Mutating a nanobody against an archaeal phosphotyrosine protein phosphatase

The target is a phosphotyrosine protein phosphatase from Archaea, possibly one domain of it: MKKKNVLFVCTGNINRSKTAEELFKEWERLKVKSAGIYWAAKTPLSRELIDWADIIFVMEELHNNYIANWFPDALGKVVILGIEDVYITNDPRLITILKKNVIPYLKRLLKK

The starting nanobody, numbered sequentially along its chain, is: EVQLVESGGGLVQAGGSLRLSCVASGITGGLINMAWYRQPPGNERDWVATINNDVTAYADSVKGRFTVSRDNAKNTLYLQMNSLEPEDTATYYCWDNPHFIWGQGTLVTVSS

Predicted complex (target, then binder):
Amino acid sequence: MKKKNVLFVCTGNINRSKTAEELFKEWERLKVKSAGIYWAAKTPLSRELIDWADIIFVMEELHNNYIANWFPDALGKVVILGIEDVYITNDPRLITILKKNVIPYLKRLLKK
Amino acid sequence: EVQLVESGGGLVQAGGSLRLSCVASGITGGLINMAWYRQPPGNERDWVATINNDVTAYADSVKGRFTVSRDNAKNTLYLQMNSLEPEDTATYYCWDNPHFIWGQGTLVTVSS
């Protein structure tokens, strides 16, 4: 079965999106990447990543607005998780929120 | 089970207007992230417009002529198409992001 491409986006690509990438990259049927909207992010968001993704999870509404402004054709692939920038990498509370909010979308994505 | 049913397509003269509807069934929590795509005869499916939460985006070819909107009380997505051109001829599809589902499409033909 063809793997599905999942992109996680936050601002700096340090804590939230990196935690999400590491958490979900172990799923057999997924290819997972992460990026940031900040120009100096560890992995800056790009047209290539946008086009690669089947679904884009963003942490906050400001990331959705960024995509609407710079990559409007991808807006329909964006899911806003509503996860504030208050967690360090691999914080157990962040992991719990990510599993709760992301897994239902992944199950529907893989069902298709 | 989520289902999307488009309607409102038909034959219209250039310069005319049409309003497409997409009625969603089986969705709880309202229409969050939905889009319109179109497939011209013999071509690939192209993005037209998206509404994601309160943010809208449009393809350059339809900006100023098309308006996407929704009525959550009726679980219905709309596409108002004004100043129609022959190049707008296509089958128009409704897309629901949270459930990864397409409608069956409604044909729009614009004659000169």

All structures and outcomes here are computed rather than measured, and real binding may differ.

Round 1 tries N33R+F100M, and the predicted consequence is greatly weakened binding. In the starting binder, Asn33 in the CDR1 loop hydrogen-bonds to the backbone of target Gly76 and Val78, while Phe100 in CDR3 rests against target Ile55, Arg108, Leu109 and Lys112. The variant cannot be placed reliably, and neither mutation can be blamed alone. The starting sequence remains the working design, the one on which new mutations are made.

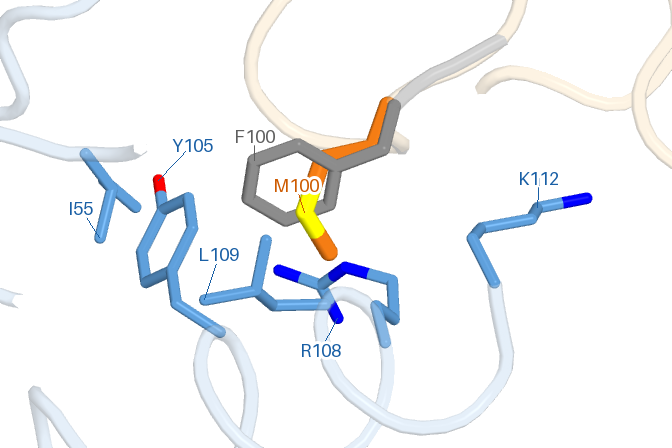
F100M overlaid on the earlier pose, with the old side chain gray, the new one orange, and target Ile55, Tyr105, Arg108, Leu109 and Lys112 blue. The close-ups each come from a single predicted structure, whose polar contacts are dashed; a bond that most other predictions lack is treated as absent in the text.

Round 2 makes N97I, and judged against the working design, the predicted hold is far looser. Binder Asn97 in CDR3 lies against target Gly76 and hydrogen-bonds to its backbone. No dependable pose emerges for isoleucine, but its branched side chain may be hard to accommodate so close to the target's main chain.

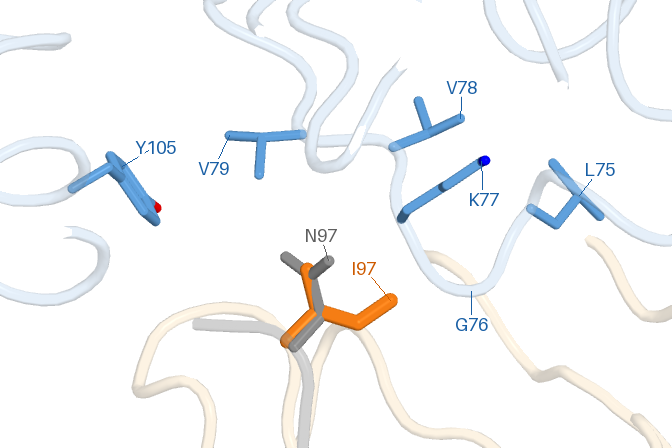
N97I beside target Leu75 through Val79 and Tyr105.

Round 3 brings F100Y, and the binder is expected to bind less readily. Tyrosine adds a hydroxyl to the ring that meets target Ile55 and Leu109. A polar group may be unwelcome among those hydrocarbon side chains, though the variant's placement is too uncertain to confirm this.

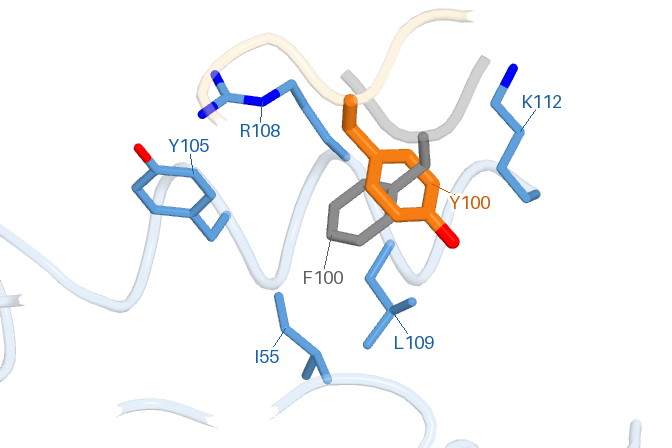
F100Y among target Ile55, Tyr105, Arg108, Leu109 and Lys112.

In round 4, the N53E variant's modelled grip is looser than before. Binder Asn53 in CDR2 only grazes target Ile80, so there is little packing to lose. The new contacts are uncertain, but target Glu61 is nearby, and repulsion between the two carboxylates is a reasonable guess.

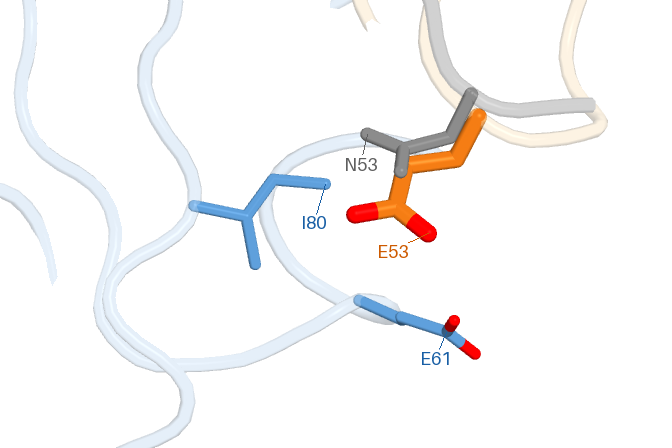
N53E near target Glu61 and Ile80.

Round 5 tests A57S, with much weaker binding as the predicted result. Binder Ala57 in CDR2 sets its methyl group against the ring of target Pro72. Serine's hydroxyl could be costly to bury on that nonpolar surface, although without a trustworthy pose the size of the loss is unexplained.

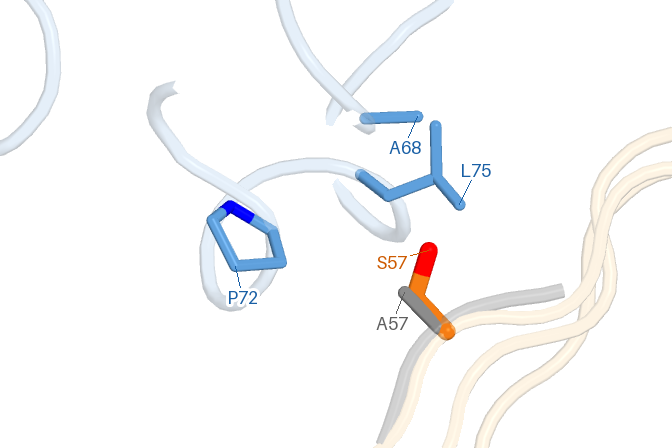
A57S overlaid on the earlier pose, with target Ala68, Pro72 and Leu75.

Round 6 makes N97G, and against the still unchanged working design, the computed hold is firmer. Glycine gives up asparagine's hydrogen bond to target Gly76 and now only brushes that residue, so the contacts alone do not explain the gain. Perhaps removing the side chain relieves crowding, or lets CDR3 bend in a way other residues resist. N97G is carried forward.

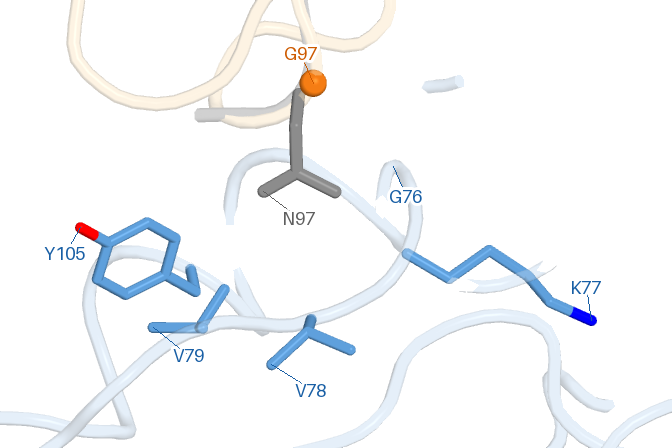
N97G beside target Gly76 through Val79 and Tyr105.

Round 7 introduces H99Y, and the binder is predicted to bind more readily. Both histidine and tyrosine at this CDR3 position lean on target Arg108, but the larger, electron-rich tyrosine ring may be a better partner for a positive side chain. Binder Phe100 also recovers its contact with target Ile55, which had lapsed in the working design. H99Y is kept.

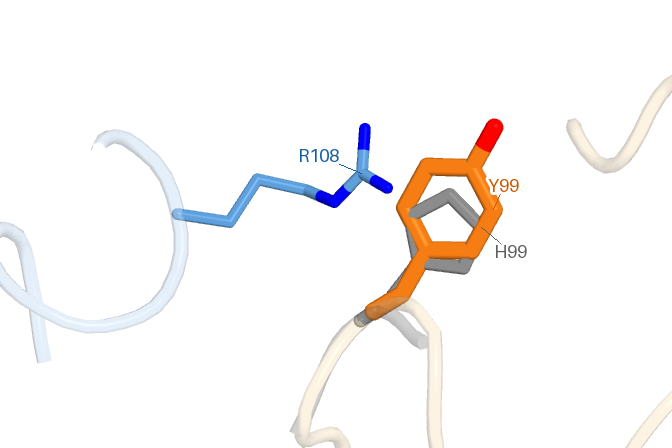
H99Y next to target Arg108.

In round 8, the N53R+F100L variant's predicted grip is looser than before. Binder Asn53, which by now hydrogen-bonds to target Glu61, becomes an arginine that forms a salt bridge with Glu61 and touches target Ile80. Binder Leu100 keeps target Arg108 and Leu109, but loses Ile55 and trades packing against Lys112 for a backbone hydrogen bond. Binder Asn33 gains a bond to the backbone of target Leu75. Losing the ring plausibly outweighs these additions, though the two mutations are not tested separately. Neither is kept.

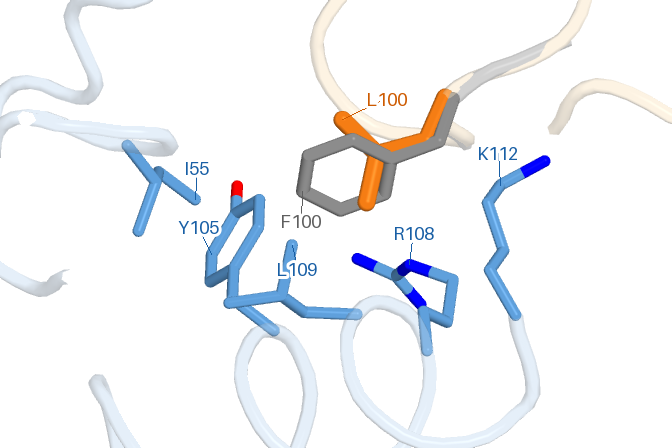
F100L among target Ile55, Tyr105, Arg108, Leu109 and Lys112.

Round 9 tries N52F+A57W, and the computed consequence is severely weakened binding. Binder Asn52 in CDR2 hydrogen-bonds to target Asn64 and to the backbone of target Leu75 and Val78, while also resting on Leu75. Phenylalanine's side chain cannot make those bonds, and tryptophan needs far more room than alanine beside target Pro72. Either could explain why no convincing complex emerges.

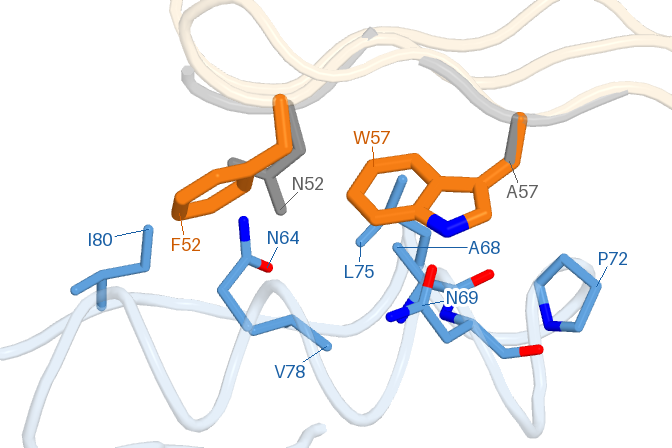
N52F+A57W overlaid on the earlier pose, with target residues including Asn64, Pro72, Leu75 and Val78.

Round 10 makes Y99E, and compared with the working design, the modelled hold is far looser. A glutamate beside target Arg108 looks attractive on paper, yet no salt bridge appears and the two hardly meet. Binder Asn53 also loses its bond to target Glu61. An opposite charge seems a poor substitute for a ring lying against this arginine.

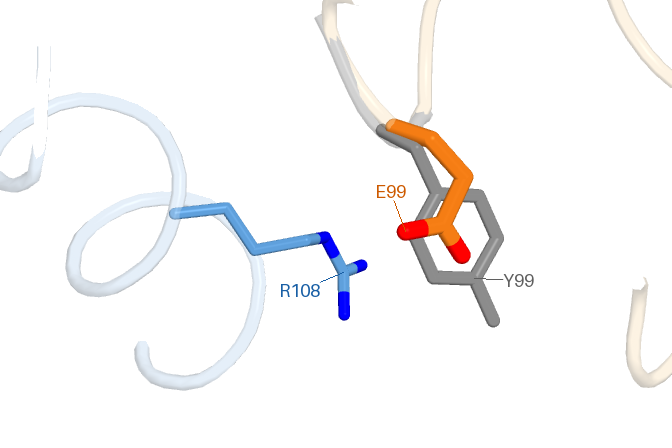
Y99E next to target Arg108.

Round 11 brings F100W, and the binder is expected to bind much less readily. Tryptophan still contacts target Ile55, Leu109 and Lys112 and adds a backbone hydrogen bond to Lys112, but it loses the packing against target Arg108. Together with the tyrosine result, this suggests a site suited to phenylalanine's particular size and shape.

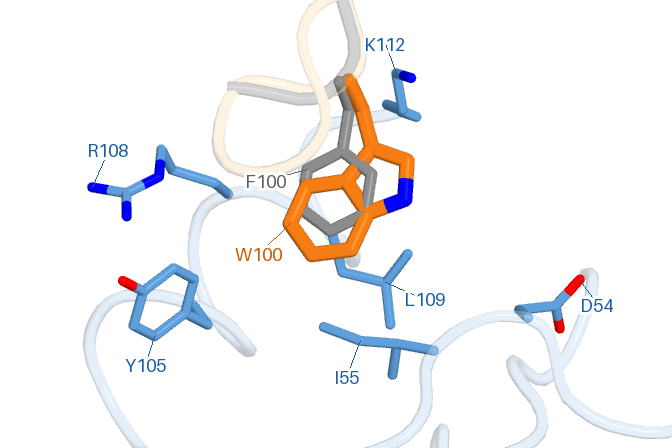
F100W among target Asp54, Ile55, Tyr105, Arg108, Leu109 and Lys112.

In round 12, the N33Y variant's computed grip is far looser than before. The compact amide that bonds to the backbone of target Gly76 and Val78 is gone, and no reliable pose is found. Tyrosine, like the arginine of round 1, is probably too long for this close approach, and here position 33 is the only one changed.

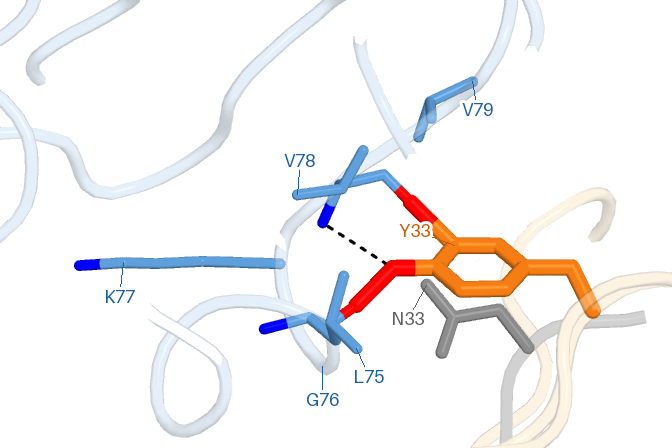
N33Y beside target Leu75 through Val79.

Round 13 tests Y99T, and the predicted effect is a large loss of binding. Threonine scarcely reaches target Arg108, and the bond between binder Asn53 and target Glu61 disappears again. Since a neutral residue behaves as glutamate does, the missing ring is a likelier common cause than charge.

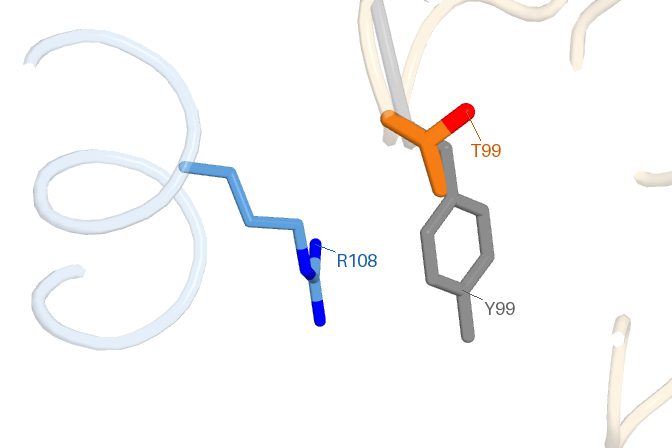
Y99T next to target Arg108.

Round 14 makes V55K, and next to the working design, the predicted hold is much looser. Binder Val55 in CDR2 makes only glancing contact with target Glu61, Asn64, Asn65, Ala68 and Leu75. Light contact need not mean spare room, and a long, charged lysine may be crowded or partly buried here. Its placement is too doubtful to tell.

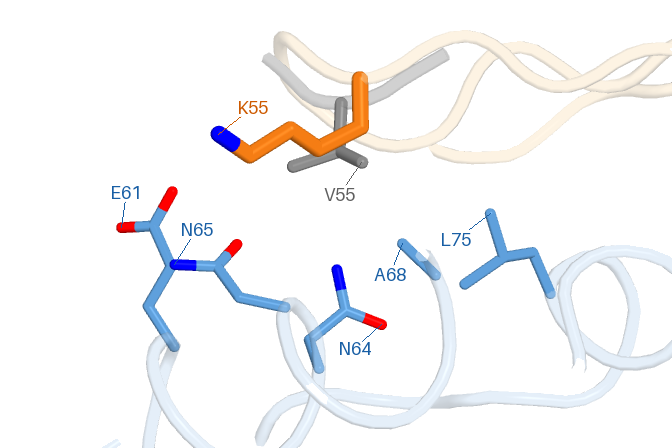
V55K near target Glu61, Asn64, Asn65, Ala68 and Leu75.

Round 15 introduces N53R+P98R, and the binder is predicted to bind more readily. As in round 8, Arg53 replaces a hydrogen bond to target Glu61 with a salt bridge and lies against target Ile80. In CDR3, Arg98 preserves proline's packing against target Tyr105 and its backbone hydrogen bond to target Arg108. The salt bridge is an appealing explanation, consistent with the setback from N53E, but neither arginine is tested alone. Both join the working design.

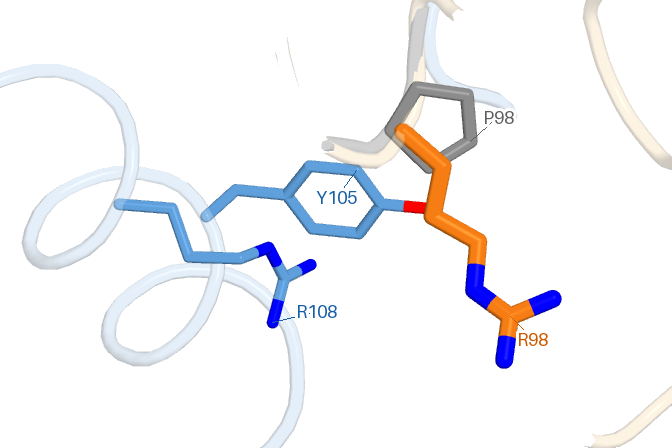
P98R beside target Tyr105 and Arg108.

In round 16, the V55P variant's modelled grip is about as tight as before. Proline settles against target Ala68 and Leu75, which valine only skims. Binder Asn52 gains a backbone hydrogen bond to target Asn64 and binder Ala57 reaches Leu75, but binder Tyr99 comes off target Arg108. The gains in CDR2 may be offset by that loss in CDR3, and Val55 stays.

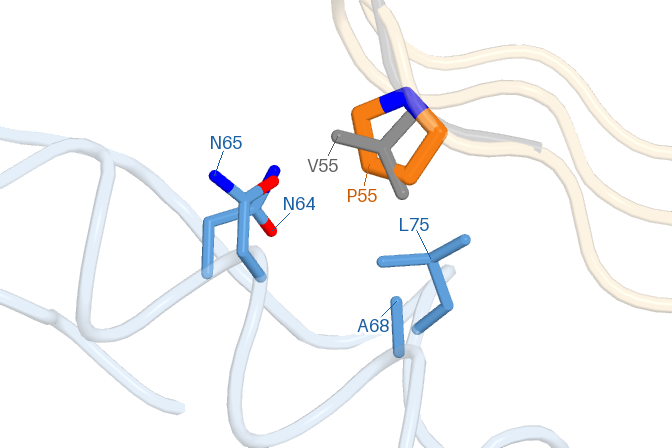
V55P near target Asn64, Asn65, Ala68 and Leu75.

Round 17 tries G97S, and the predicted consequence is greatly weakened binding. Serine hydrogen-bonds to the backbone of target Gly76, as binder Trp95 now does, while binder Asn33 loses both its bond and its packing there. Even a small side chain at 97 appears to disturb the fit around Gly76, so a new hydrogen bond has to be weighed against what it displaces. Gly97 stays.

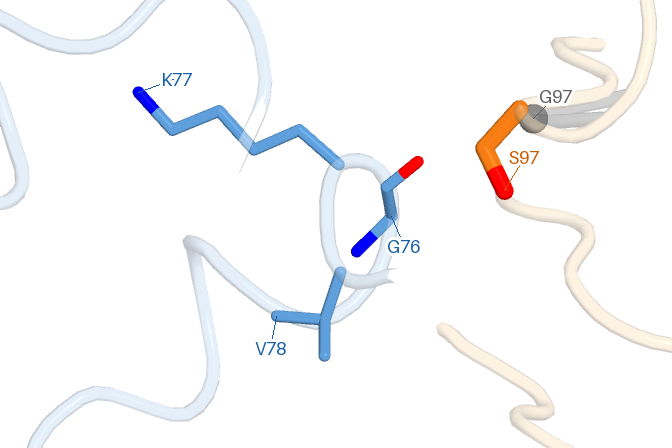
G97S beside target Gly76, Lys77 and Val78.

Round 18 makes T50I+G97S, and judged against the working design, the computed hold is far looser. Binder Thr50 in CDR2 touches target Leu75, and isoleucine extends that contact to target Asp73 and Gly76. Binder Asn52 gains a bond to target Asn64, and binder Asn33 one to the Leu75 backbone. Yet Ser97 again bonds to Gly76 while Asn33 loses its bond there. The extra packing does not rescue G97S, and the effect of T50I alone is unknown. Neither is kept.

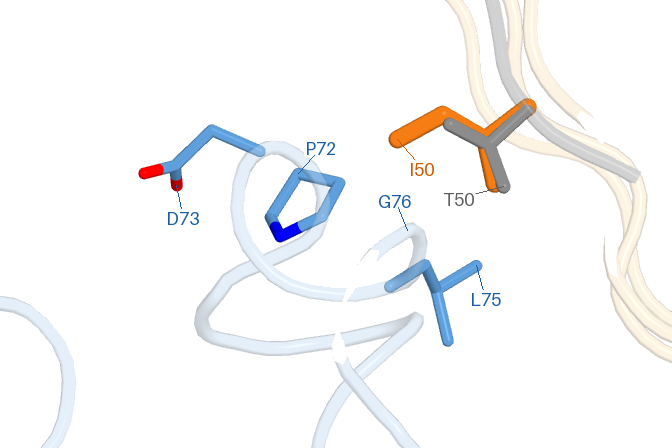
T50I beside target Pro72, Asp73, Leu75 and Gly76.

The best design overall carries N53R+N97G+P98R+H99Y, has a confidently modelled interface, and is predicted to bind far better than the start: EVQLVESGGGLVQAGGSLRLSCVASGITGGLINMAWYRQPPGNERDWVATINRDVTAYADSVKGRFTVSRDNAKNTLYLQMNSLEPEDTATYYCWDGRYFIWGQGTLVTVSS

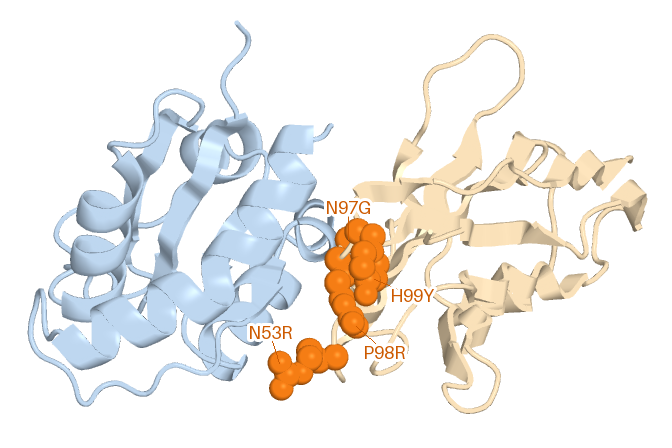
The final complex, with the target pale blue, the binder pale orange and the side chains that differ from the start as orange spheres.

The predictions favor a binder that fits closely against the target's backbone from Leu75 to Val78. Binder Asn33 and Asn52 supply short amides to bond with it, and position 97 does best as glycine. Alongside, binder Thr50 rests on target Leu75, the small, nonpolar binder Ala57 meets target Pro72, and the untested framework residue Trp47 covers target Pro72 and Asp73.

Along the target helix bearing Tyr105 and Arg108, the predictions favor aromatic rings: binder Tyr99 against Arg108, and binder Phe100 among target Ile55, Tyr105, Arg108, Leu109 and Lys112. Arginines at binder positions 53 and 98 are favored as a pair, the first facing target Glu61 and the second target Tyr105. Binder position 55 accepts valine or proline.

The changes they disfavor in the binder are bulk at 33, large aromatics at 52 and 57 together, serine at 57, glutamate at 53, lysine at 55, a side chain at 97, loss of the ring at 99 and replacement of Phe100. On this surface, preserving a snug fit appears to matter more than adding contacts.